Q: The target is an Sm domain-containing protein from the Asgard group, and the binder is a 92-residue minibinder.

Target sequence: MNYQMAAYNSQPINRLRKAHNNFIGIKLKDNREYRGYLDAQDQHMNIVLRNAMEFYKGEKIAAYGKVFIRGNNIVWIQIDLTAEK

Starting binder: SSSEWPPLFNLTVKDKNGKVKEQNVIFFFEELEERFEEFMEENGGDENSLEAFLAPIVEELAAEMDGEFDKERLQREMEERFREFMEERRRQ

How does the starting design sit?

A: Its second strand pairs with the target's backbone at Val75, Ile77 and Ile79. That strand and the binder's second helix surround target Trp76, while binder glutamates lie against target Lys27 and Lys29. All structures and binding effects here come from computation, not experiment. Each design edits the best binder so far, called the reference.

Q: V25A shortens a second-strand valine resting on target Trp76, and E31D shortens a first-helix glutamate against target Lys29. Where does this design stand?

A: Behind the reference in predicted binding. Asp31 forms a salt bridge with Lys29, but Ala25 leaves Trp76 and only grazes target Ile77. The lost hydrophobic contact may outweigh the new charge pair.

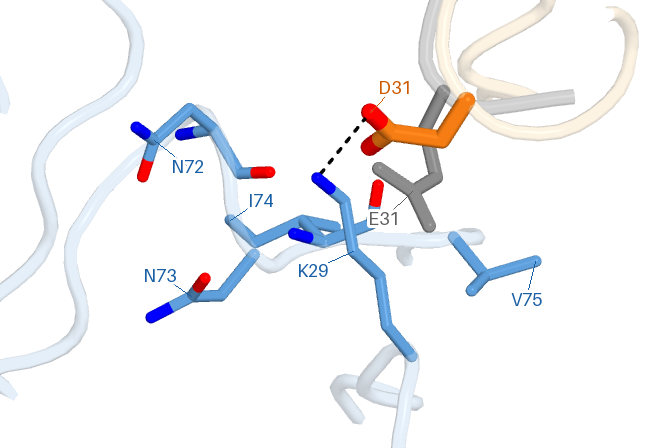
E31D beside target Lys29 and Asn72, with the old side chain gray, the new one orange and target residues blue. Here and below, any dashes link polar atoms that lie close in one sampled model; a bond that most other predictions lack is treated as absent in the text.

Q: L8Y changes a first-strand leucine against target Gln11 and Arg15, and L61Y a second-helix leucine against target Trp76 and Gln78. What do they do to affinity?

A: They are predicted to reduce it. Tyr61 keeps both partners, but Tyr8 finds no lasting contact and binder Ile57 loses Trp76. The larger rings may fit less neatly.

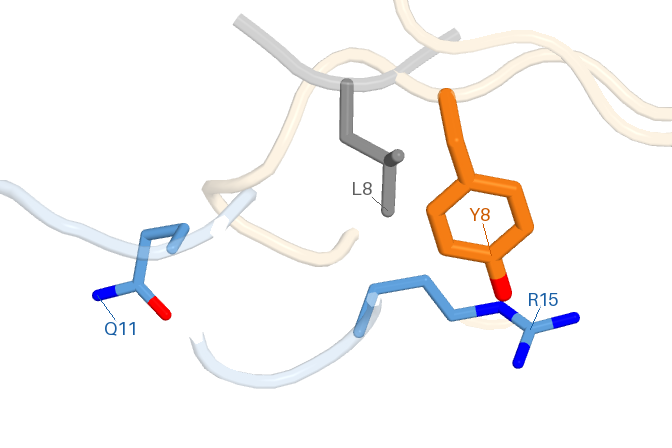
L8Y near target Gln11 and Arg15.

Q: I57N replaces a second-helix contact with target Trp76, while R81V sits off the interface in the third helix. Does this design at least match the reference?

A: No, its predicted binding falls short. Asn57 only brushes Trp76, and Val81 stays clear of the target. A polar amide probably covers the indole ring less well than isoleucine.

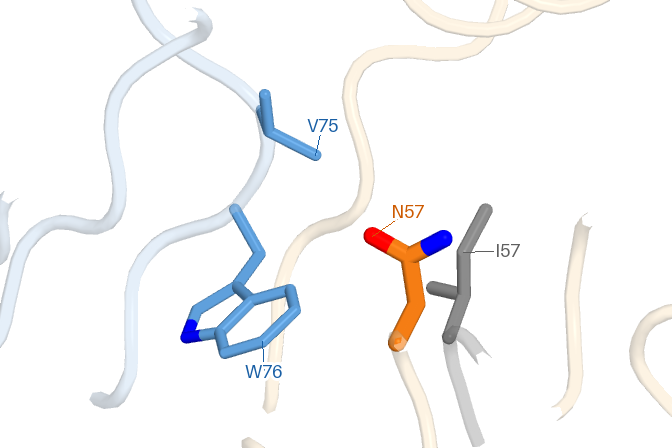
I57N with target Val75 and Trp76.

Q: E60W and E64K replace second-helix glutamates that both form salt bridges with target Lys27, with Glu60 also touching target Trp76. What is the expected affinity change?

A: A large decrease, with no reliable placement of the binder. Removing both acids and adding a positive charge near Lys27 plausibly turns attraction into repulsion.

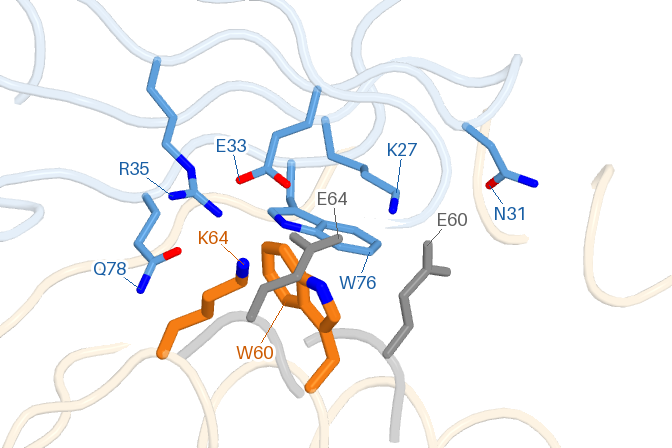
E60W and E64K around target Lys27, Arg35 and Trp76.

Q: L8T alters the leucine against target Gln11 and Arg15, and M65L a loop methionine that grazes target Gln78. How does this design compare?

A: It is predicted to trail the reference. Thr8 keeps Arg15 but loses Gln11, and Leu65 remains marginal. Threonine may be too short to span both partners.

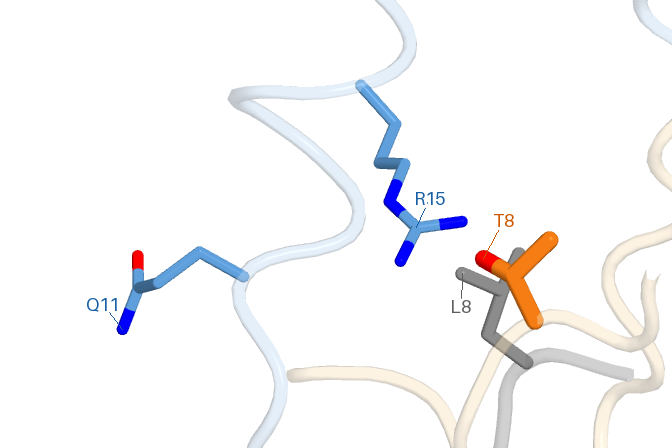
L8T beside target Gln11 and Arg15.

Q: I26V trims a strand residue that lies against target Pro12 and Ile79 and pairs with target Ile77. E31K reverses the charge beside target Lys29. What happens to affinity?

A: Predicted affinity drops sharply, and no dependable arrangement emerges. Repulsion between the lysines and reduced hydrophobic contact could both contribute.

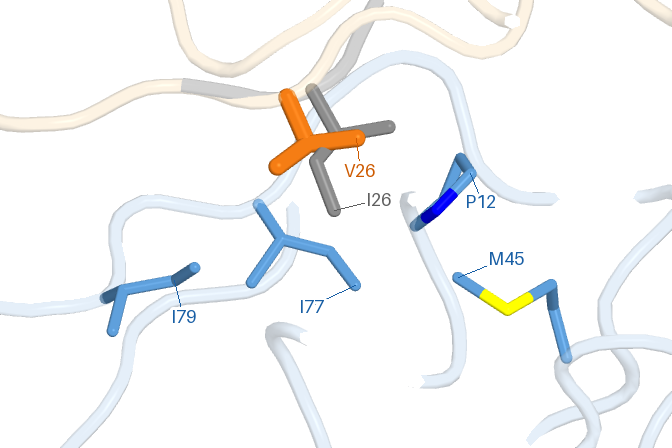
I26V among target Pro12, Met45, Ile77 and Ile79.

Q: F28E replaces the second strand's ring against target Met45, Ile74, Val75 and Ile77. L32M changes a first-helix residue just reaching Val75. Does this design hold up?

A: No, it falls short in the prediction. Glu28 keeps Met45, Ile74 and the backbone bond to Val75, but the binder shifts, its Ile57 leaving target Trp76 and its Leu61 leaving target Gln78. A charge probably suits this greasy patch poorly.

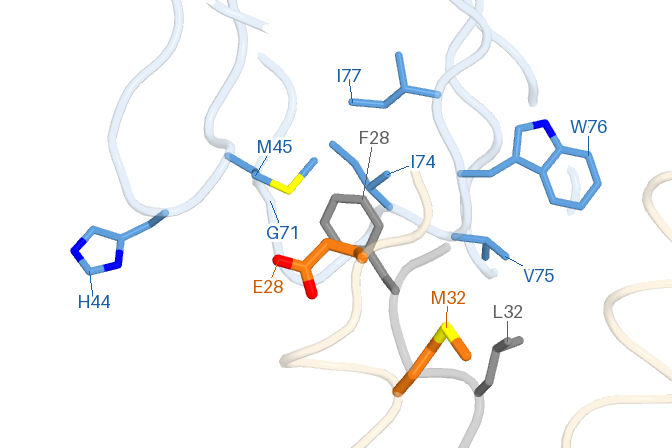
F28E and L32M by target Met45, Ile74, Val75 and Ile77.

Q: Q23S shortens a strand glutamine hydrogen-bonded to the backbone of target Ile79, and I26V again trims the contact with target Pro12 and Ile79. What change in affinity is expected?

A: A decrease. Ser23 loses that bond, while Val26 keeps its strand pairing but loses Pro12. The milder loss hints that E31K contributed to the earlier drop with I26V, though neither design isolates an edit.

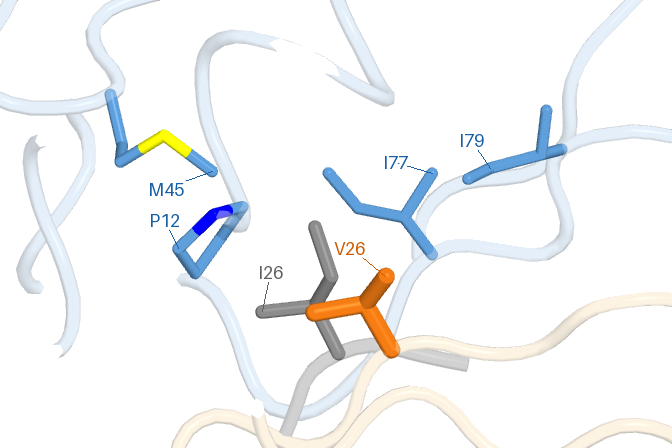
I26V facing target Pro12, Ile77 and Ile79.

Q: I26Y puts a ring at that same site by target Pro12 and Ile79, and I57L reshapes a contact with target Trp76. Where does this design land?

A: Far behind the reference in predicted binding, without a trustworthy bound structure. Tyrosine may crowd the paired strands, although Leu57 could share the blame.

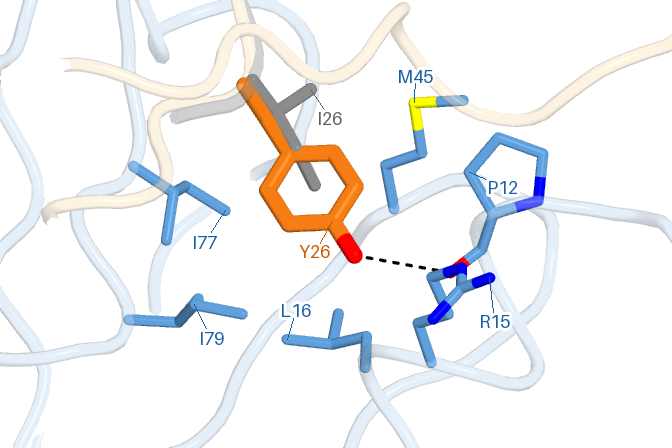
I26Y near target Pro12, Leu16 and Ile79.

Q: V25K and L61N both change residues lying on target Trp76, with Leu61 also meeting target Gln78. What does that do to affinity?

A: It greatly reduces predicted affinity, and the binder's position becomes uncertain. A charge and an amide probably deprive Trp76 of its hydrophobic cover.

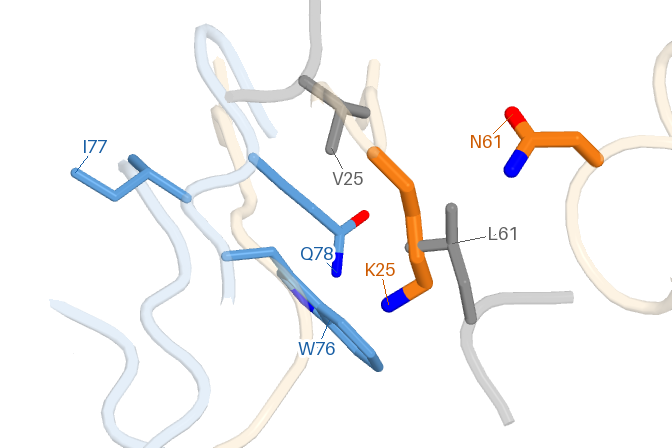
V25K and L61N, laid onto the earlier design's pose, with target Trp76, Ile77 and Gln78.

Q: Q23V removes the side-chain hydrogen bond to target Ile79, and E33F changes a first-helix residue with no stable target contact. Is this design at least as good as the reference?

A: Yes, it is predicted to surpass it, and both edits carry forward. Val23 only skims the target and Phe33 has no lasting contact. However, binder Glu22 gains a backbone bond with target Leu81, binder Asn24 leans on Leu81, and binder Lys21 reaches target Thr82. Valine favors strands and may help extend the pairing, offsetting contacts lost by binder Ile26 and Ile57, but neither edit is tested alone.

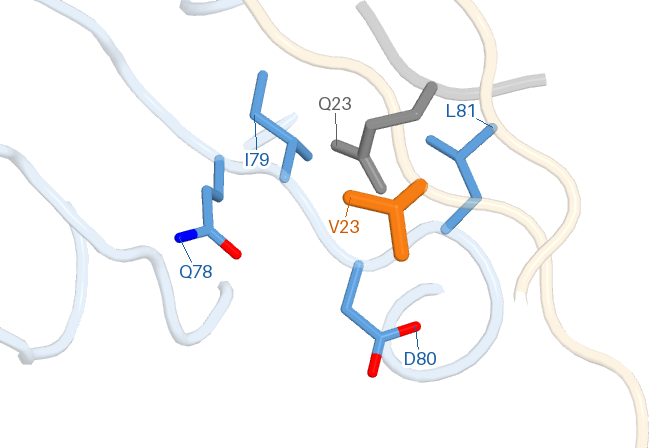
Q23V alongside target Gln78, Ile79, Asp80 and Leu81.

Q: E22I changes the residue now paired with target Leu81, and V25F enlarges the valine on target Trp76. What is the expected effect on affinity?

A: A large decrease. Phe25 touches target Trp76 and Gln78, but the binder shifts, Ile22 loses the pairing and binder Lys21 leaves target Thr82. The ring may pry the strands out of alignment.

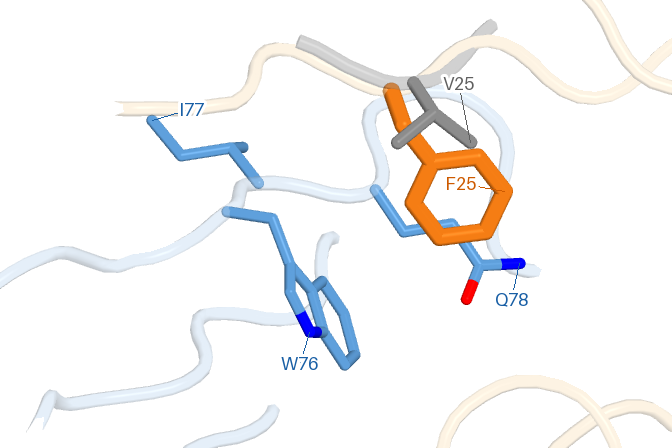
V25F with target Trp76, Ile77 and Gln78.

Q: P6L replaces a loop proline grazing target Gln11, and R35K a first-helix arginine grazing target Val75. Where does this design stand?

A: Far ahead in predicted binding, so it becomes the reference. Leu6 settles against target Tyr3 and Pro12, and Lys35 hydrogen-bonds to the backbone of target Lys29. Binder Glu34 gains a salt bridge to Lys29, while binder Asn24 and Glu31 lean on target Arg15 and Asn72, respectively. Both the added hydrophobic contact and the polar network may help.

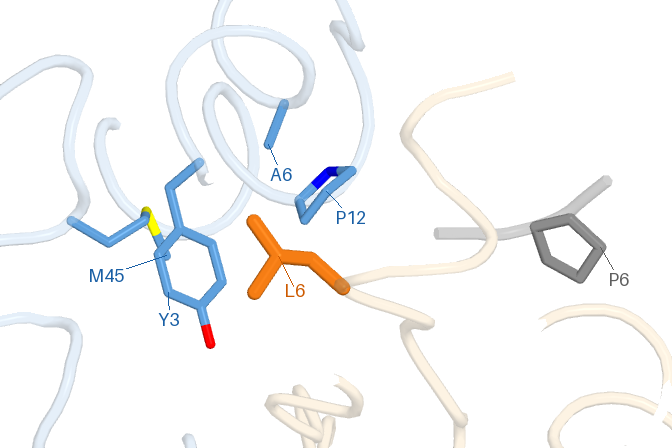
P6L near target Tyr3 and Pro12, with the old binder laid onto the new pose.

Q: S2P changes a loop serine on target Ala6, and F28N replaces the ring in the patch around target Met45 and Ile74. What do these do to affinity?

A: They lower it steeply in the prediction. The binder shifts, Pro2 meets target Gln11, and binder Glu34 loses its salt bridge. Asn28 hydrogen-bonds to the backbone of target Gly71 and Ile74, which apparently cannot replace the ring's broad contact.

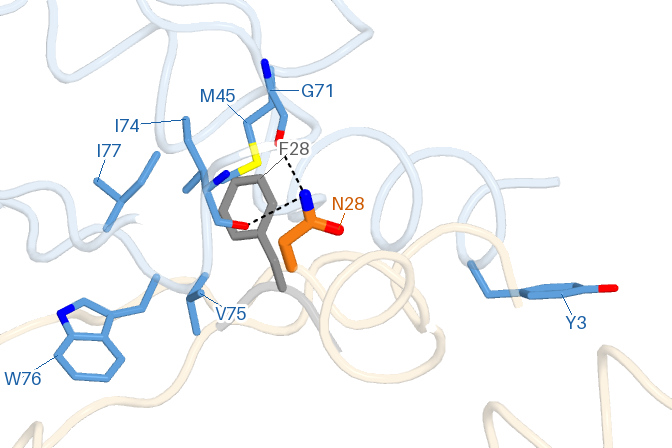
F28N among target Met45, Gly71, Ile74 and Val75.

Q: F28L puts leucine in place of that same ring, and I57R replaces an isoleucine on target Trp76. Does this design keep up with the reference?

A: No, predicted binding falls far short. The binder sits differently, with Leu28 on target Pro12 and Arg57 lacking a stable partner. Leucine may underfill the original patch, and arginine may cover Trp76 poorly.

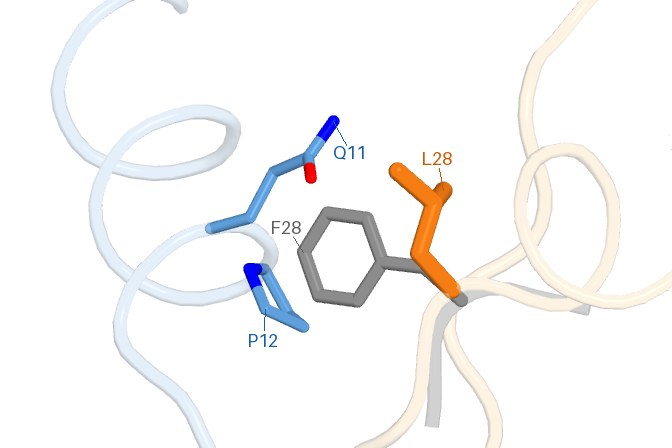
F28L by target Gln11 and Pro12, with the old binder laid onto the new pose.

Q: L8V shortens the leucine on target Arg15, and F27V removes a strand ring from target Trp76. What affinity change is expected?

A: A decrease. Val8 moves to target Pro12 and Val27 scarcely reaches Trp76. Binder Lys35 loses its hydrogen bond and binder Glu64 its salt bridge. Smaller side chains may loosen the surrounding fit.

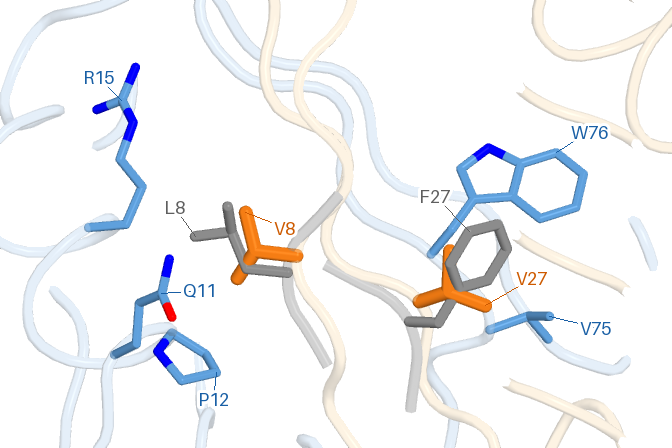
L8V and F27V with target Pro12, Arg15 and Trp76.

Q: V23H changes the valine skimming target Gln78 through Leu81. E31L replaces a glutamate that now touches target Asn72 and Ile74 and forms a salt bridge with target Lys29. How does this design rank?

A: Far behind the reference, as modelled. His23 stays peripheral. Leu31 touches target Lys29 and Val75 but cannot pair charges, and binder Glu34 and Lys35 lose their bonds to Lys29. The acid may help organize that network.

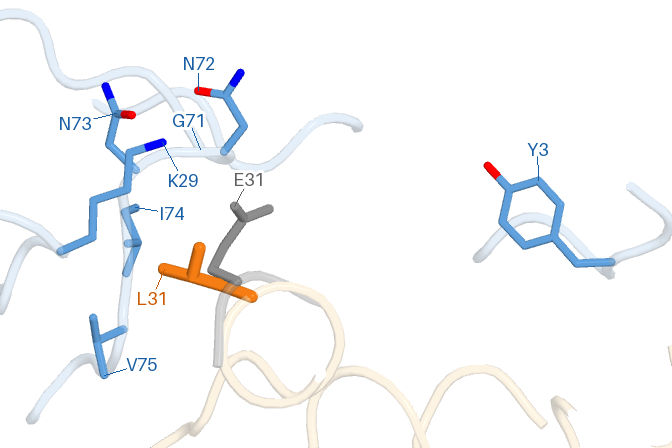
E31L beside target Lys29, Asn72 and Val75.

Q: K21Q replaces a strand lysine that forms a salt bridge with target Asp80 and touches target Thr82. E30L changes a first-helix residue without a regular target partner. What happens to affinity?

A: Computed affinity falls sharply. Gln21 only brushes Thr82, Leu30 stays unengaged, and the binder shifts. The lost salt bridge may have secured this end of the strand.

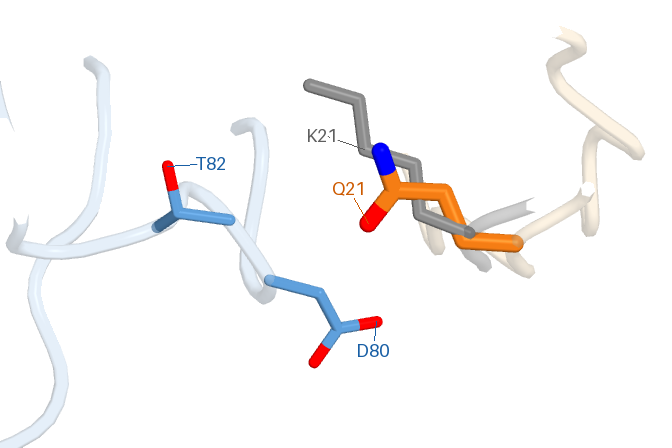
K21Q near target Asp80 and Thr82.

Q: S2E changes the serine on target Ala6, and E30Y puts a ring at that unengaged helix position. Does this design match the reference?

A: No, it is predicted to fall short. Glu2 leaves Ala6 and just grazes target Ile13, Tyr30 finds no partner, and binder Lys35 loses its hydrogen bond. A small residue may fit position 2 better, though the contacts do not explain the change at Lys35.

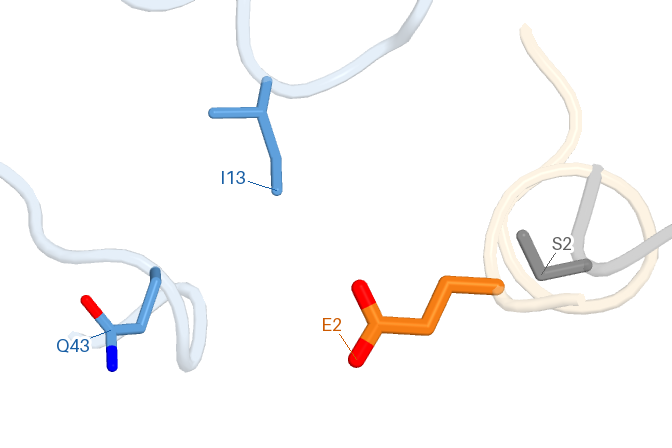
S2E near target Ile13 and Gln43, with the old binder laid onto the new pose.

Q: Which design is best overall?

A: The one carrying Q23V, E33F, P6L and R35K. It has a confidently modelled interface and is predicted to bind far better than the start.

Its sequence: SSSEWLPLFNLTVKDKNGKVKEVNVIFFFEELFEKFEEFMEENGGDENSLEAFLAPIVEELAAEMDGEFDKERLQREMEERFREFMEERRRQ

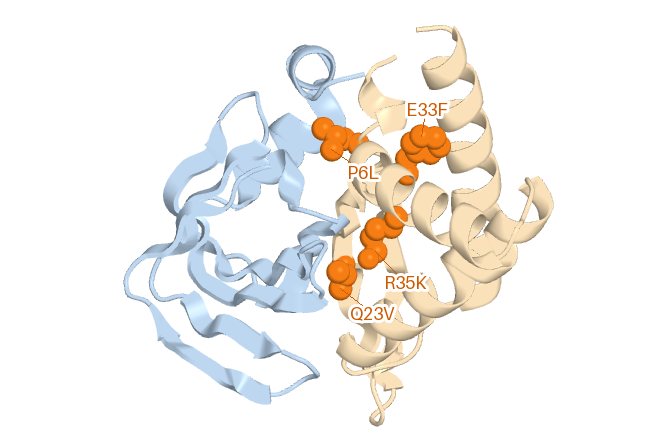
The whole final complex, with the target pale blue, the binder pale orange and side chains that differ from the start as orange spheres.

Q: What does this target want from a binder?

A: The predictions favor a strand that pairs with the target from Val75 through Leu81, using the backbone of binder positions 28, 26, 24 and 22. Along it, they favor phenylalanine at 28 for the patch around target Met45, and isoleucine at 26 against target Pro12. Target Trp76 appears best served by hydrophobic cover from binder Val25, Phe27, Ile57 and Leu61, while binder leucines at 6 and 8 extend the contact to target Tyr3, Pro12 and Arg15.

Around this core, the predictions favor complementary charges: binder Glu60 and Glu64 for target Lys27, binder Glu31 and Glu34 for target Lys29, and binder Lys21 for target Asp80. Binder Lys35 adds a hydrogen bond to the backbone of Lys29.

Because the edits come in pairs, these individual preferences are inferences. The predictions disfavor designs that remove those charge pairs, put polar side chains into the hydrophobic core, or shrink or enlarge binder residues 25 and 26.